Client: The target is ferrous iron transport protein A. Where does this antibody Fv sit on it?

Target: MMISLADLEEGEKARIVSIRGGFGFVRNLRARGIREEKIVEIVAKHPLRGPVVISIDGREMSIGRGMAEKIFVERI

Starting Fv: VH: QITLKESGPTLVKPTQTLTLTCTVSGFSLTDYDVHWIRQPPGKALEWLGVIDTFGNAGYNAAFMSRLTITKDNSKNQVVLTMNNMDPVDTATYYCARSSEGDQVFDYWGQGTLVTVSS VL: DIQMTQSPSSLSASVGDRVTITCKASQDVLIWVAWYQQKPGKAPKLLIYDTSKRLTGVPDRFSGSGYGTDFTFTISSLQPEDIATYFCQQDSDLPLTFGQGTKLEIK

Predicted structure:
Amino acid sequence: MMISLADLEEGEKARIVSIRGGFGFVRNLRARGIREEKIVEIVAKHPLRGPVVISIDGREMSIGRGMAEKIFVERI
Amino acid sequence: QITLKESGPTLVKPTQTLTLTCTVSGFSLTDYDVHWIRQPPGKALEWLGVIDTFGNAGYNAAFMSRLTITKDNSKNQVVLTMNNMDPVDTATYYCARSSEGDQVFDYWGQGTLVTVSS
Amino acid sequence: DIQMTQSPSSLSASVGDRVTITCKASQDVLIWVAWYQQKPGKAPKLLIYDTSKRLTGVPDRFSGSGYGTDFTFTISSLQPEDIATYFCQQDSDLPLTFGQGTKLEIK
Repeated sequence: MMISLADLEEGEKARIVSIRGGFGFVRNLRARGIREEKIVEIVAKHPLRGPVVISIDGREMSIGRGMAEKIFVERI
Repeated sequence: QITLKESGPTLVKPTQTLTLTCTVSGFSLTDYDVHWIRQPPGKALEWLGVIDTFGNAGYNAAFMSRLTITKDNSKNQVVLTMNNMDPVDTATYYCARSSEGDQVFDYWGQGTLVTVSS
Repeated sequence: DIQMTQSPSSLSASVGDRVTITCKASQDVLIWVAWYQQKPGKAPKLLIYDTSKRLTGVPDRFSGSGYGTDFTFTISSLQPEDIATYFCQQDSDLPLTFGQGTKLEIK
């Protein structure tokens, strides 16, 4: 079942299946290593729609909640 | 109130360079991507490329070697330059916008027919 | 590149008929399909995006469904003003690609 990355809870892992967005948005995410078929883990979610800390390939990075809402995943 | 309008030559000779300008109104080029799409007479639409809100261009690989898309945010203009025109490039050329959230086109220009002929 | 294959290429139907047009993607595009209406001499008009979402102002007789590679566009009750060519488009991968169109005529 495809869900938004923003809907995962802390500690959950999922596979990225789609990145929804315009040309520049998608290119920027992919340049940061956020791309289809990567396994992502939610490390932390800041309150009040704050940033989401994720881990991909052992690297942690912070992304805005709005960005996370455009990344679609399947739980593993 | 939201408009896009293509302008430029309607007749181009083979090997010449085509330059088309898309002038936009009712929205900012810092908020929306602008794409160039063409339609040969009686045929399917062909996506040529995009310039995003950051000013980065992306191109269809089939046209990449002869295609340049630029913009000037303060002039509300997006410019298509296509080198080495050939009669098969005869088409109606459109500019269209998409949001940062997708790559579908909610507003289009009226299009301009460009004929490539000797 | 992802090919979008539409069928039928043309069709003729009566006012009030249910019209169905299909679009098949050569690769999985999930739900990232849009449908456009194009009348002669005019630019395409976006009707449906994300497979099934109608753009504001589009009548509810227009609908879409599908997932993966097989997509359907439906006009539930054909009206005289629906004479046009209809196109699908995928926006899953670059280059963006369009179906070749279905020309709809009314008897």

Consultant: The site spans a strand, a glycine-rich loop and the adjoining helix, plus a few neighboring residues. All structures and binding changes here are computed, not measured. Numbering is sequential along each chain.

Client: Suppose the start acquires VH D102T/VL S92R. Which way would binding move?

Consultant: Upward, the predictions say. The start has no reliable docking position, whereas now VH Thr102 rests against target Arg20 and VL Arg92 hydrogen-bonds to the backbone of target Val17. Neither swap can take sole credit. This variant becomes the parent, the design that further swaps build on.

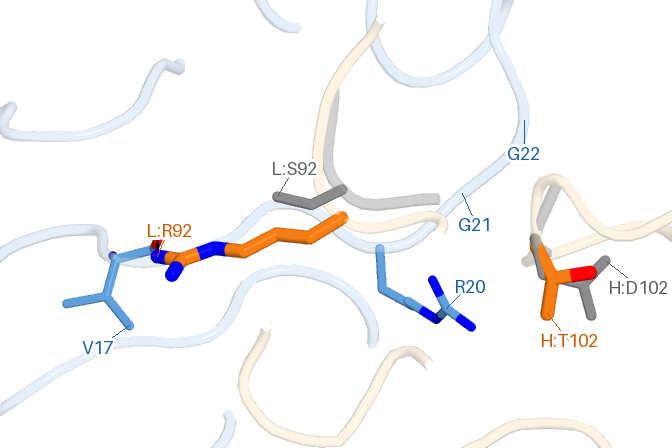
VH D102T/VL S92R near target Val17 and Arg20, with old side chains gray, new ones orange and target residues blue. Dashes in these pictures mark polar contacts in a single prediction; the text goes by what most predictions agree on, which may be fewer bonds.

Client: Could you tell me whether VH S99L makes a weaker binder?

Consultant: Not weaker; far stronger, in fact, as modelled. Neither serine nor leucine here keeps contact with the target, but VH Gln103 now meets target Phe23. Leucine may help shape CDR-H3, the loop they share. This is the new parent.

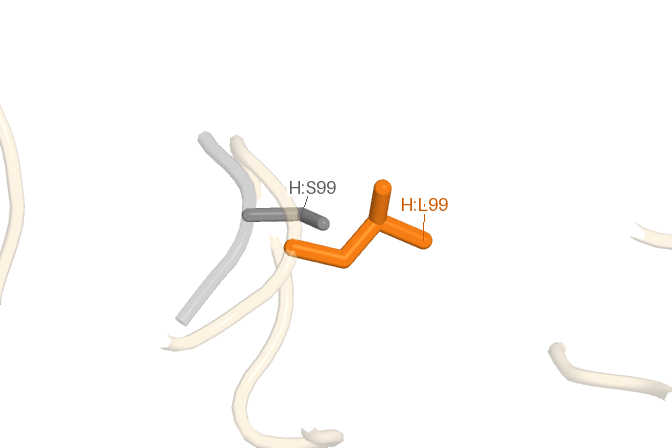
VH S99L, with no target residue close enough to draw.

Client: Does the VL D93R variant hold on as well as before?

Consultant: Yes, and it is predicted to do better. Aspartate has no lasting contact, while arginine forms a salt bridge with target Glu36, as VL Arg92 now does too. Positive charge on CDR-L3 plausibly suits this acidic neighbor. The swap joins the parent.

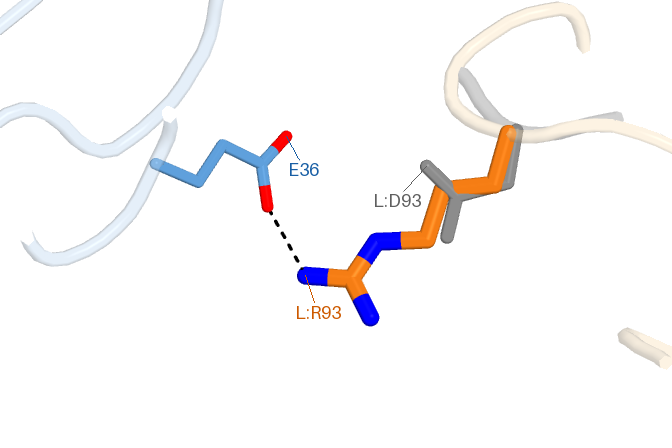
VL D93R beside target Glu36.

Client: If the parent gains VH F54D, where does binding go?

Consultant: Probably nowhere; the prediction stays flat. Phenylalanine has no consistent contact and aspartate only grazes target Asn28, so little seems at stake. The parent stays.

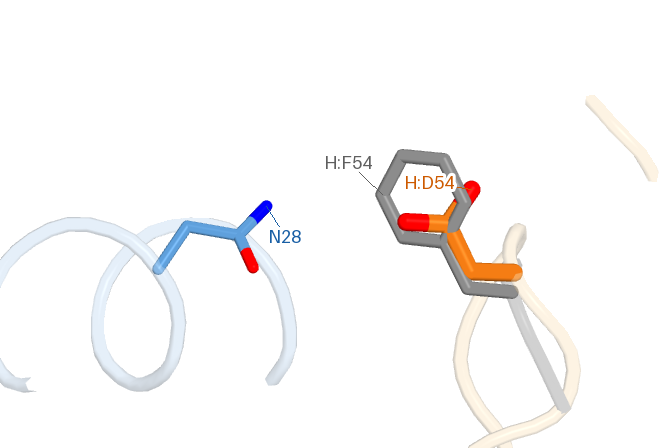
VH F54D beside target Asn28.

Client: I wonder whether VH D52S weakens the binder.

Consultant: Not weaker, just about equivalent in the model. Aspartate lies against target Phe23 and Gly24, and serine keeps only Phe23. The charge and the Gly24 contact appear dispensable, but the swap is not kept.

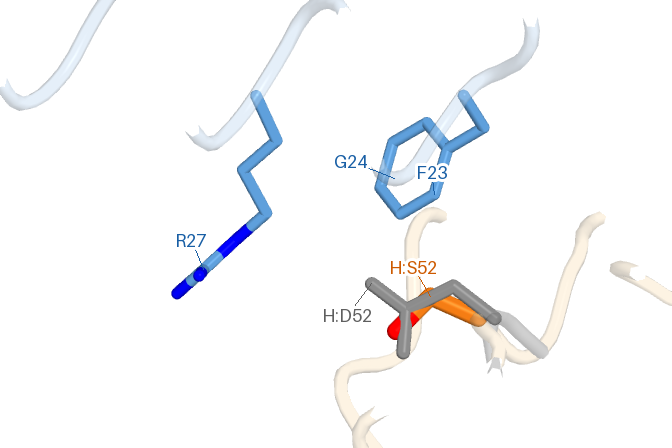
VH D52S with target Phe23, Gly24 and Arg27.

Client: Does VH D52S/Q103N grip as well as the parent?

Consultant: No, its predicted grip is weaker, so it is set aside. VH Ser52 again loses target Gly24. VH Gln103 nestles against target Gly22 and Phe23; asparagine keeps Gly22 but trades the Phe23 packing for hydrogen bonds to the Gly21 and Phe23 backbone. Since D52S alone is neutral, suspicion falls on Q103N or the combination.

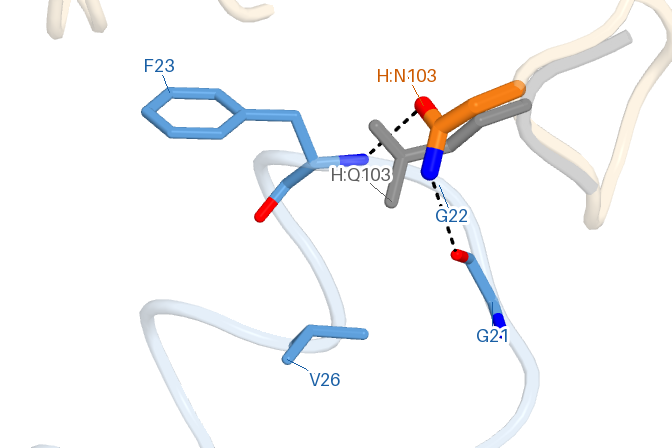
VH Q103N with target Gly21, Gly22 and Phe23.

Client: Imagine VH D33K in the parent. Which direction would binding take?

Consultant: Sharply downward, by prediction. Aspartate hydrogen-bonds to the backbone of target Phe23, and with lysine no dependable pose emerges. Lysine is longer, oppositely charged and unable to accept that bond, so an anchor is probably lost. Aspartate stays.

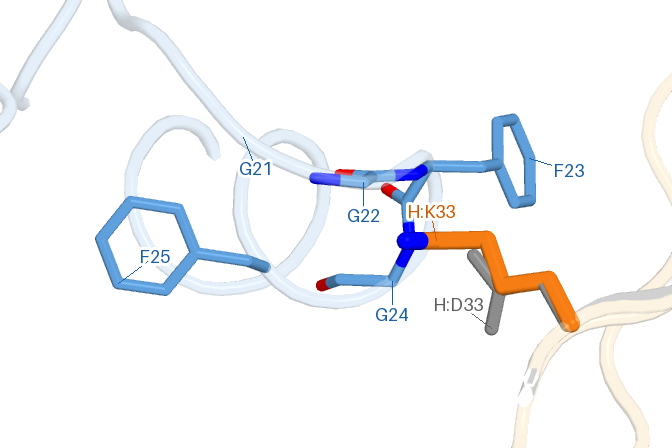
VH D33K laid onto the parent's pose, near target Gly21 through Phe25.

Client: Does VL L94S still hold the target as well?

Consultant: Yes, about as well, according to the model. Leucine leans on target Phe23 and serine makes no regular contact, suggesting that this piece of packing is expendable. The parent is unchanged.

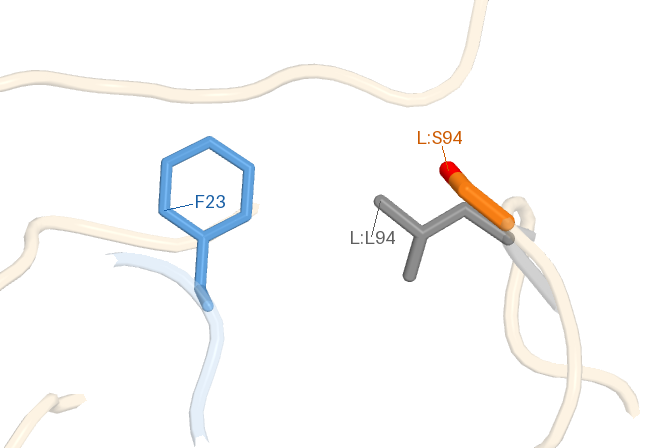
VL L94S beside target Phe23.

Client: Might VH D52N make a weaker binder?

Consultant: Yes, a far weaker one is predicted, and it is dropped. Asparagine keeps target Phe23 but loses Gly24. Elsewhere, VH Gly101 gains a backbone hydrogen bond with target Gly21, and VH Gln103 comes away from Phe23. Serine also gives up the charge and Gly24, without harm, so a shift in CDR-H3 is the likelier cause.

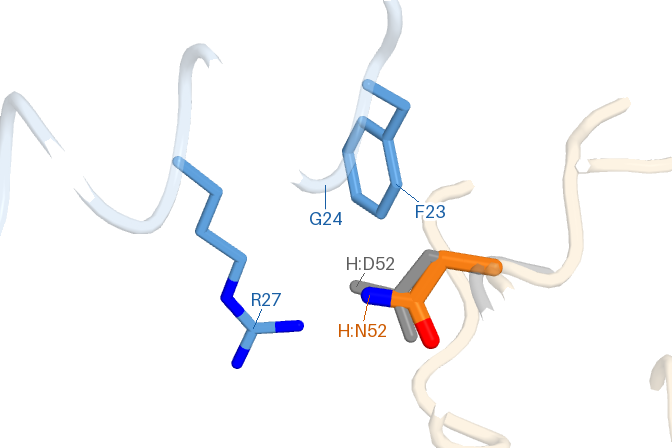
VH D52N with target Phe23, Gly24 and Arg27.

Client: Is the hold as good with VH D31S/Q103N?

Consultant: No, it is computed to be poorer. VH position 31 has no stable contact either way, while VH Asn103 keeps target Gly22, bonds to the Gly21 backbone and loses Phe23. The contacts point toward Q103N, though this pair cannot prove it. Neither swap is kept.

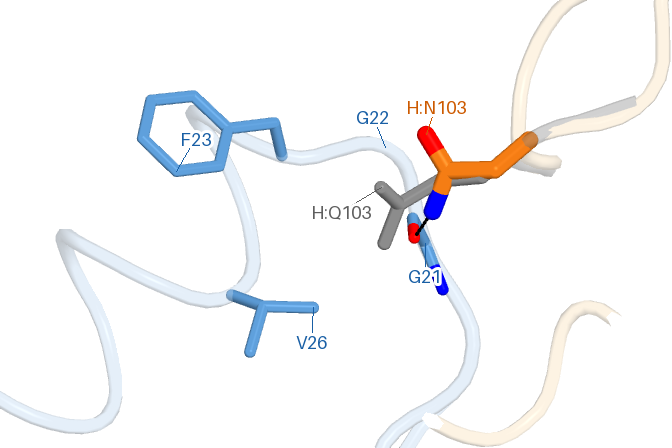
VH Q103N near target Gly21, Gly22, Phe23 and Val26.

Client: Were the parent to take VL L30T, how would binding move?

Consultant: Downward is the expectation. Both residues touch target Met2, so the contacts alone do not explain it. Smaller, more polar threonine may be a poorer match for the greasy methionine. Leucine stays.

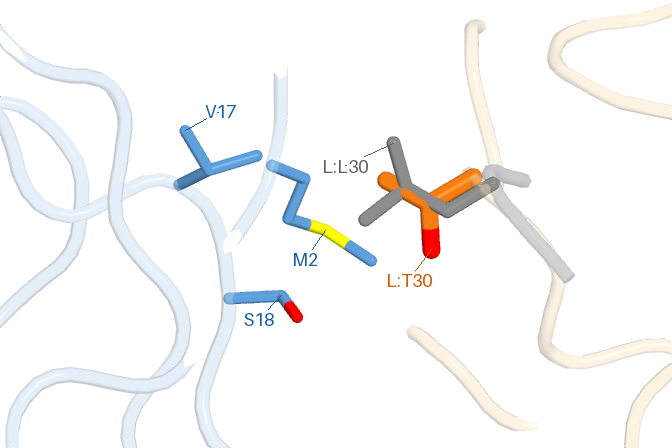
VL L30T with target Met2, Val17 and Ser18.

Client: Would you say VH V50F weakens binding?

Consultant: Yes, greatly, in the prediction. Both side chains meet target Phe23, but their surroundings change. VH His35 gains target Phe23 and VH Phe54 gains Gly24, while VH Asp52 leaves both for a salt bridge with target Arg27. VH Thr102 also loses target Arg20. The bulky ring probably displaces the target, and the parent keeps valine.

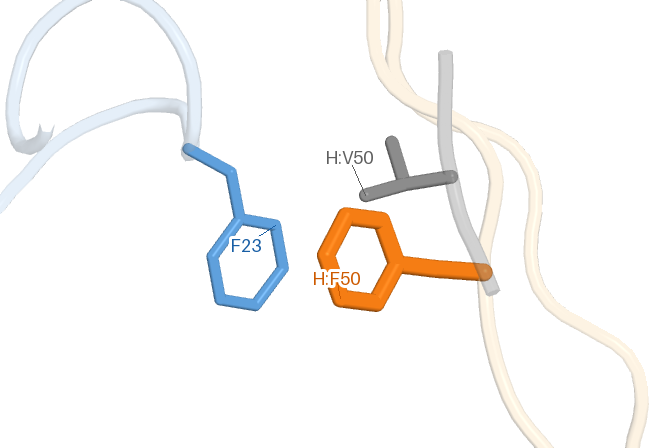
VH V50F beside target Phe23.

Client: Does VH A57L hang on as well as the parent?

Consultant: Yes, the computed hold is about equal. Alanine and leucine both merely brush target Phe23, so the added bulk seems to buy nothing. It is not carried forward.

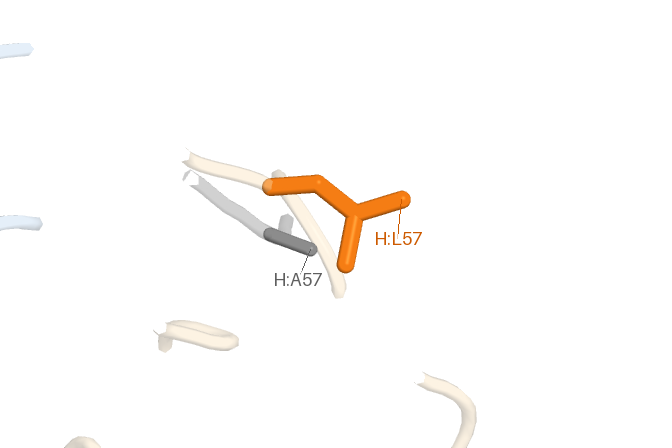
VH A57L, with no target residue near enough to show.

Client: And if the parent acquires VH Q103N alone, which way does binding go?

Consultant: Downward, most likely, in the model. Glutamine's packing against target Gly22 and Phe23 gives way to a hydrogen bond with the Gly21 backbone, apparently a poor trade. This swap could therefore account for both weaker pairs containing it. Glutamine stays.

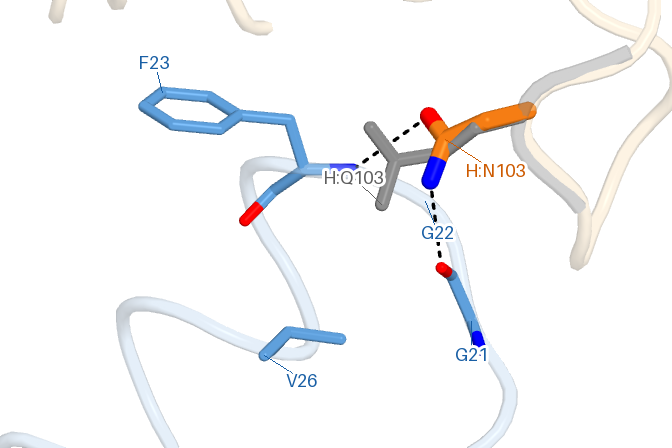
VH Q103N alongside target Gly21, Gly22 and Phe23.

Client: Can you tell me if VL W32F gives a weaker binder?

Consultant: Yes, weaker as predicted. Tryptophan hydrogen-bonds to target Ser18 and lies against Arg20 and Phe72. Phenylalanine retains only Arg20, presumably because it is smaller and lacks the ring NH. The parent stands.

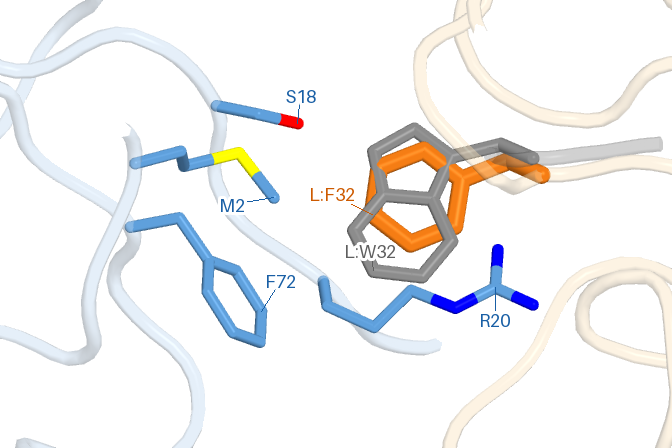
VL W32F with target Ser18, Arg20 and Phe72.

Client: Does VH Q103V keep the parent's hold?

Consultant: No, it is expected to hold less well. Valine loses target Gly22 and Phe23 and only skims Gly21. CDR-H2 gains contacts with target Gly24 and Arg27, but VH Thr102 loses target Arg20 and VL Arg92 its bridge to Glu36. Like asparagine, valine may be too short, and it is not adopted.

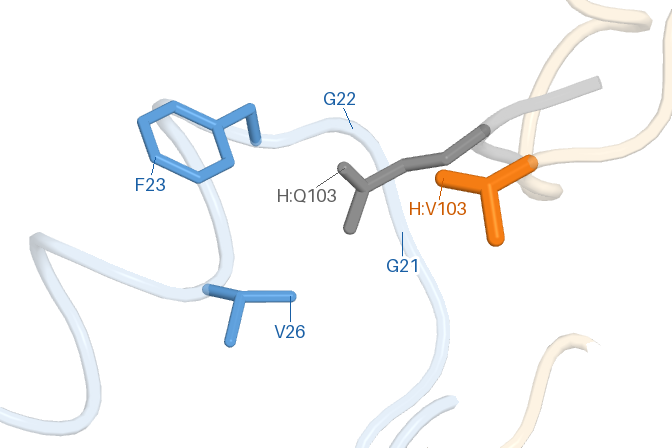
VH Q103V with target Gly21, Gly22 and Phe23.

Client: Supposing the parent gets VH N56H, where would binding head?

Consultant: Probably nowhere; it is modelled as level. Both residues rest on target Arg27, and histidine adds a hydrogen bond to it without evident benefit. The parent remains.

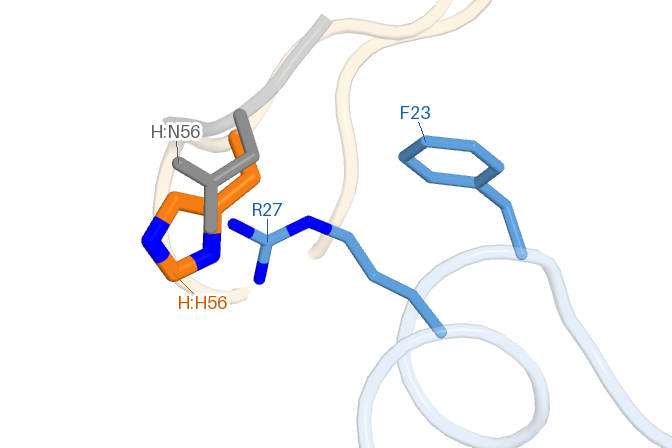
VH N56H with target Phe23 and Arg27.

Client: Which design ranks best overall?

Consultant: The one carrying VH S99L/D102T and VL S92R/D93R. It has a confidently modelled interface and is predicted to bind far better than the start.

Its sequence: VH: QITLKESGPTLVKPTQTLTLTCTVSGFSLTDYDVHWIRQPPGKALEWLGVIDTFGNAGYNAAFMSRLTITKDNSKNQVVLTMNNMDPVDTATYYCARSLEGTQVFDYWGQGTLVTVSS VL: DIQMTQSPSSLSASVGDRVTITCKASQDVLIWVAWYQQKPGKAPKLLIYDTSKRLTGVPDRFSGSGYGTDFTFTISSLQPEDIATYFCQQDRRLPLTFGQGTKLEIK

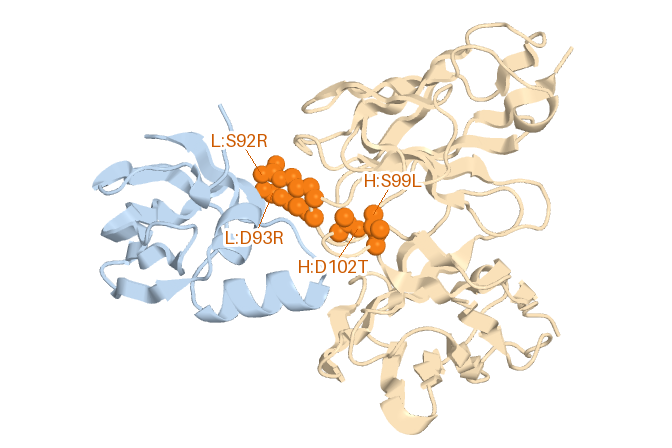
The whole complex, with the target pale blue, the binder pale orange and side chains that differ from the start as orange spheres.

Client: So what does this target want from a binder?

Consultant: The predictions favor a close fit around target Phe23: VH Asp33 to accept a backbone hydrogen bond, compact Val50 alongside, and Gln103 long enough to pack there, perhaps supported by Leu99. Along the neighboring strand and loop, they favor VL Trp32 for its broad, hydrogen-bonding ring, with hydrophobic VL Leu30 against target Met2. Charges are matched: VL Asp50 and Asp91 bridge to target Arg20, which VH Thr102 also touches, and VL Arg92 and Arg93 bridge to target Glu36.

They disfavor lysine at VH 33, phenylalanine at VH 50, asparagine at VH 52 (though serine is tolerated), and the smaller replacements tried at VH 103, VL 30 and VL 32. The swaps at VH 54, 56 and 57 and VL 94 matter little. Across these variants, new contacts do not raise predicted binding when they come at the cost of the existing fit around Phe23 and Arg20.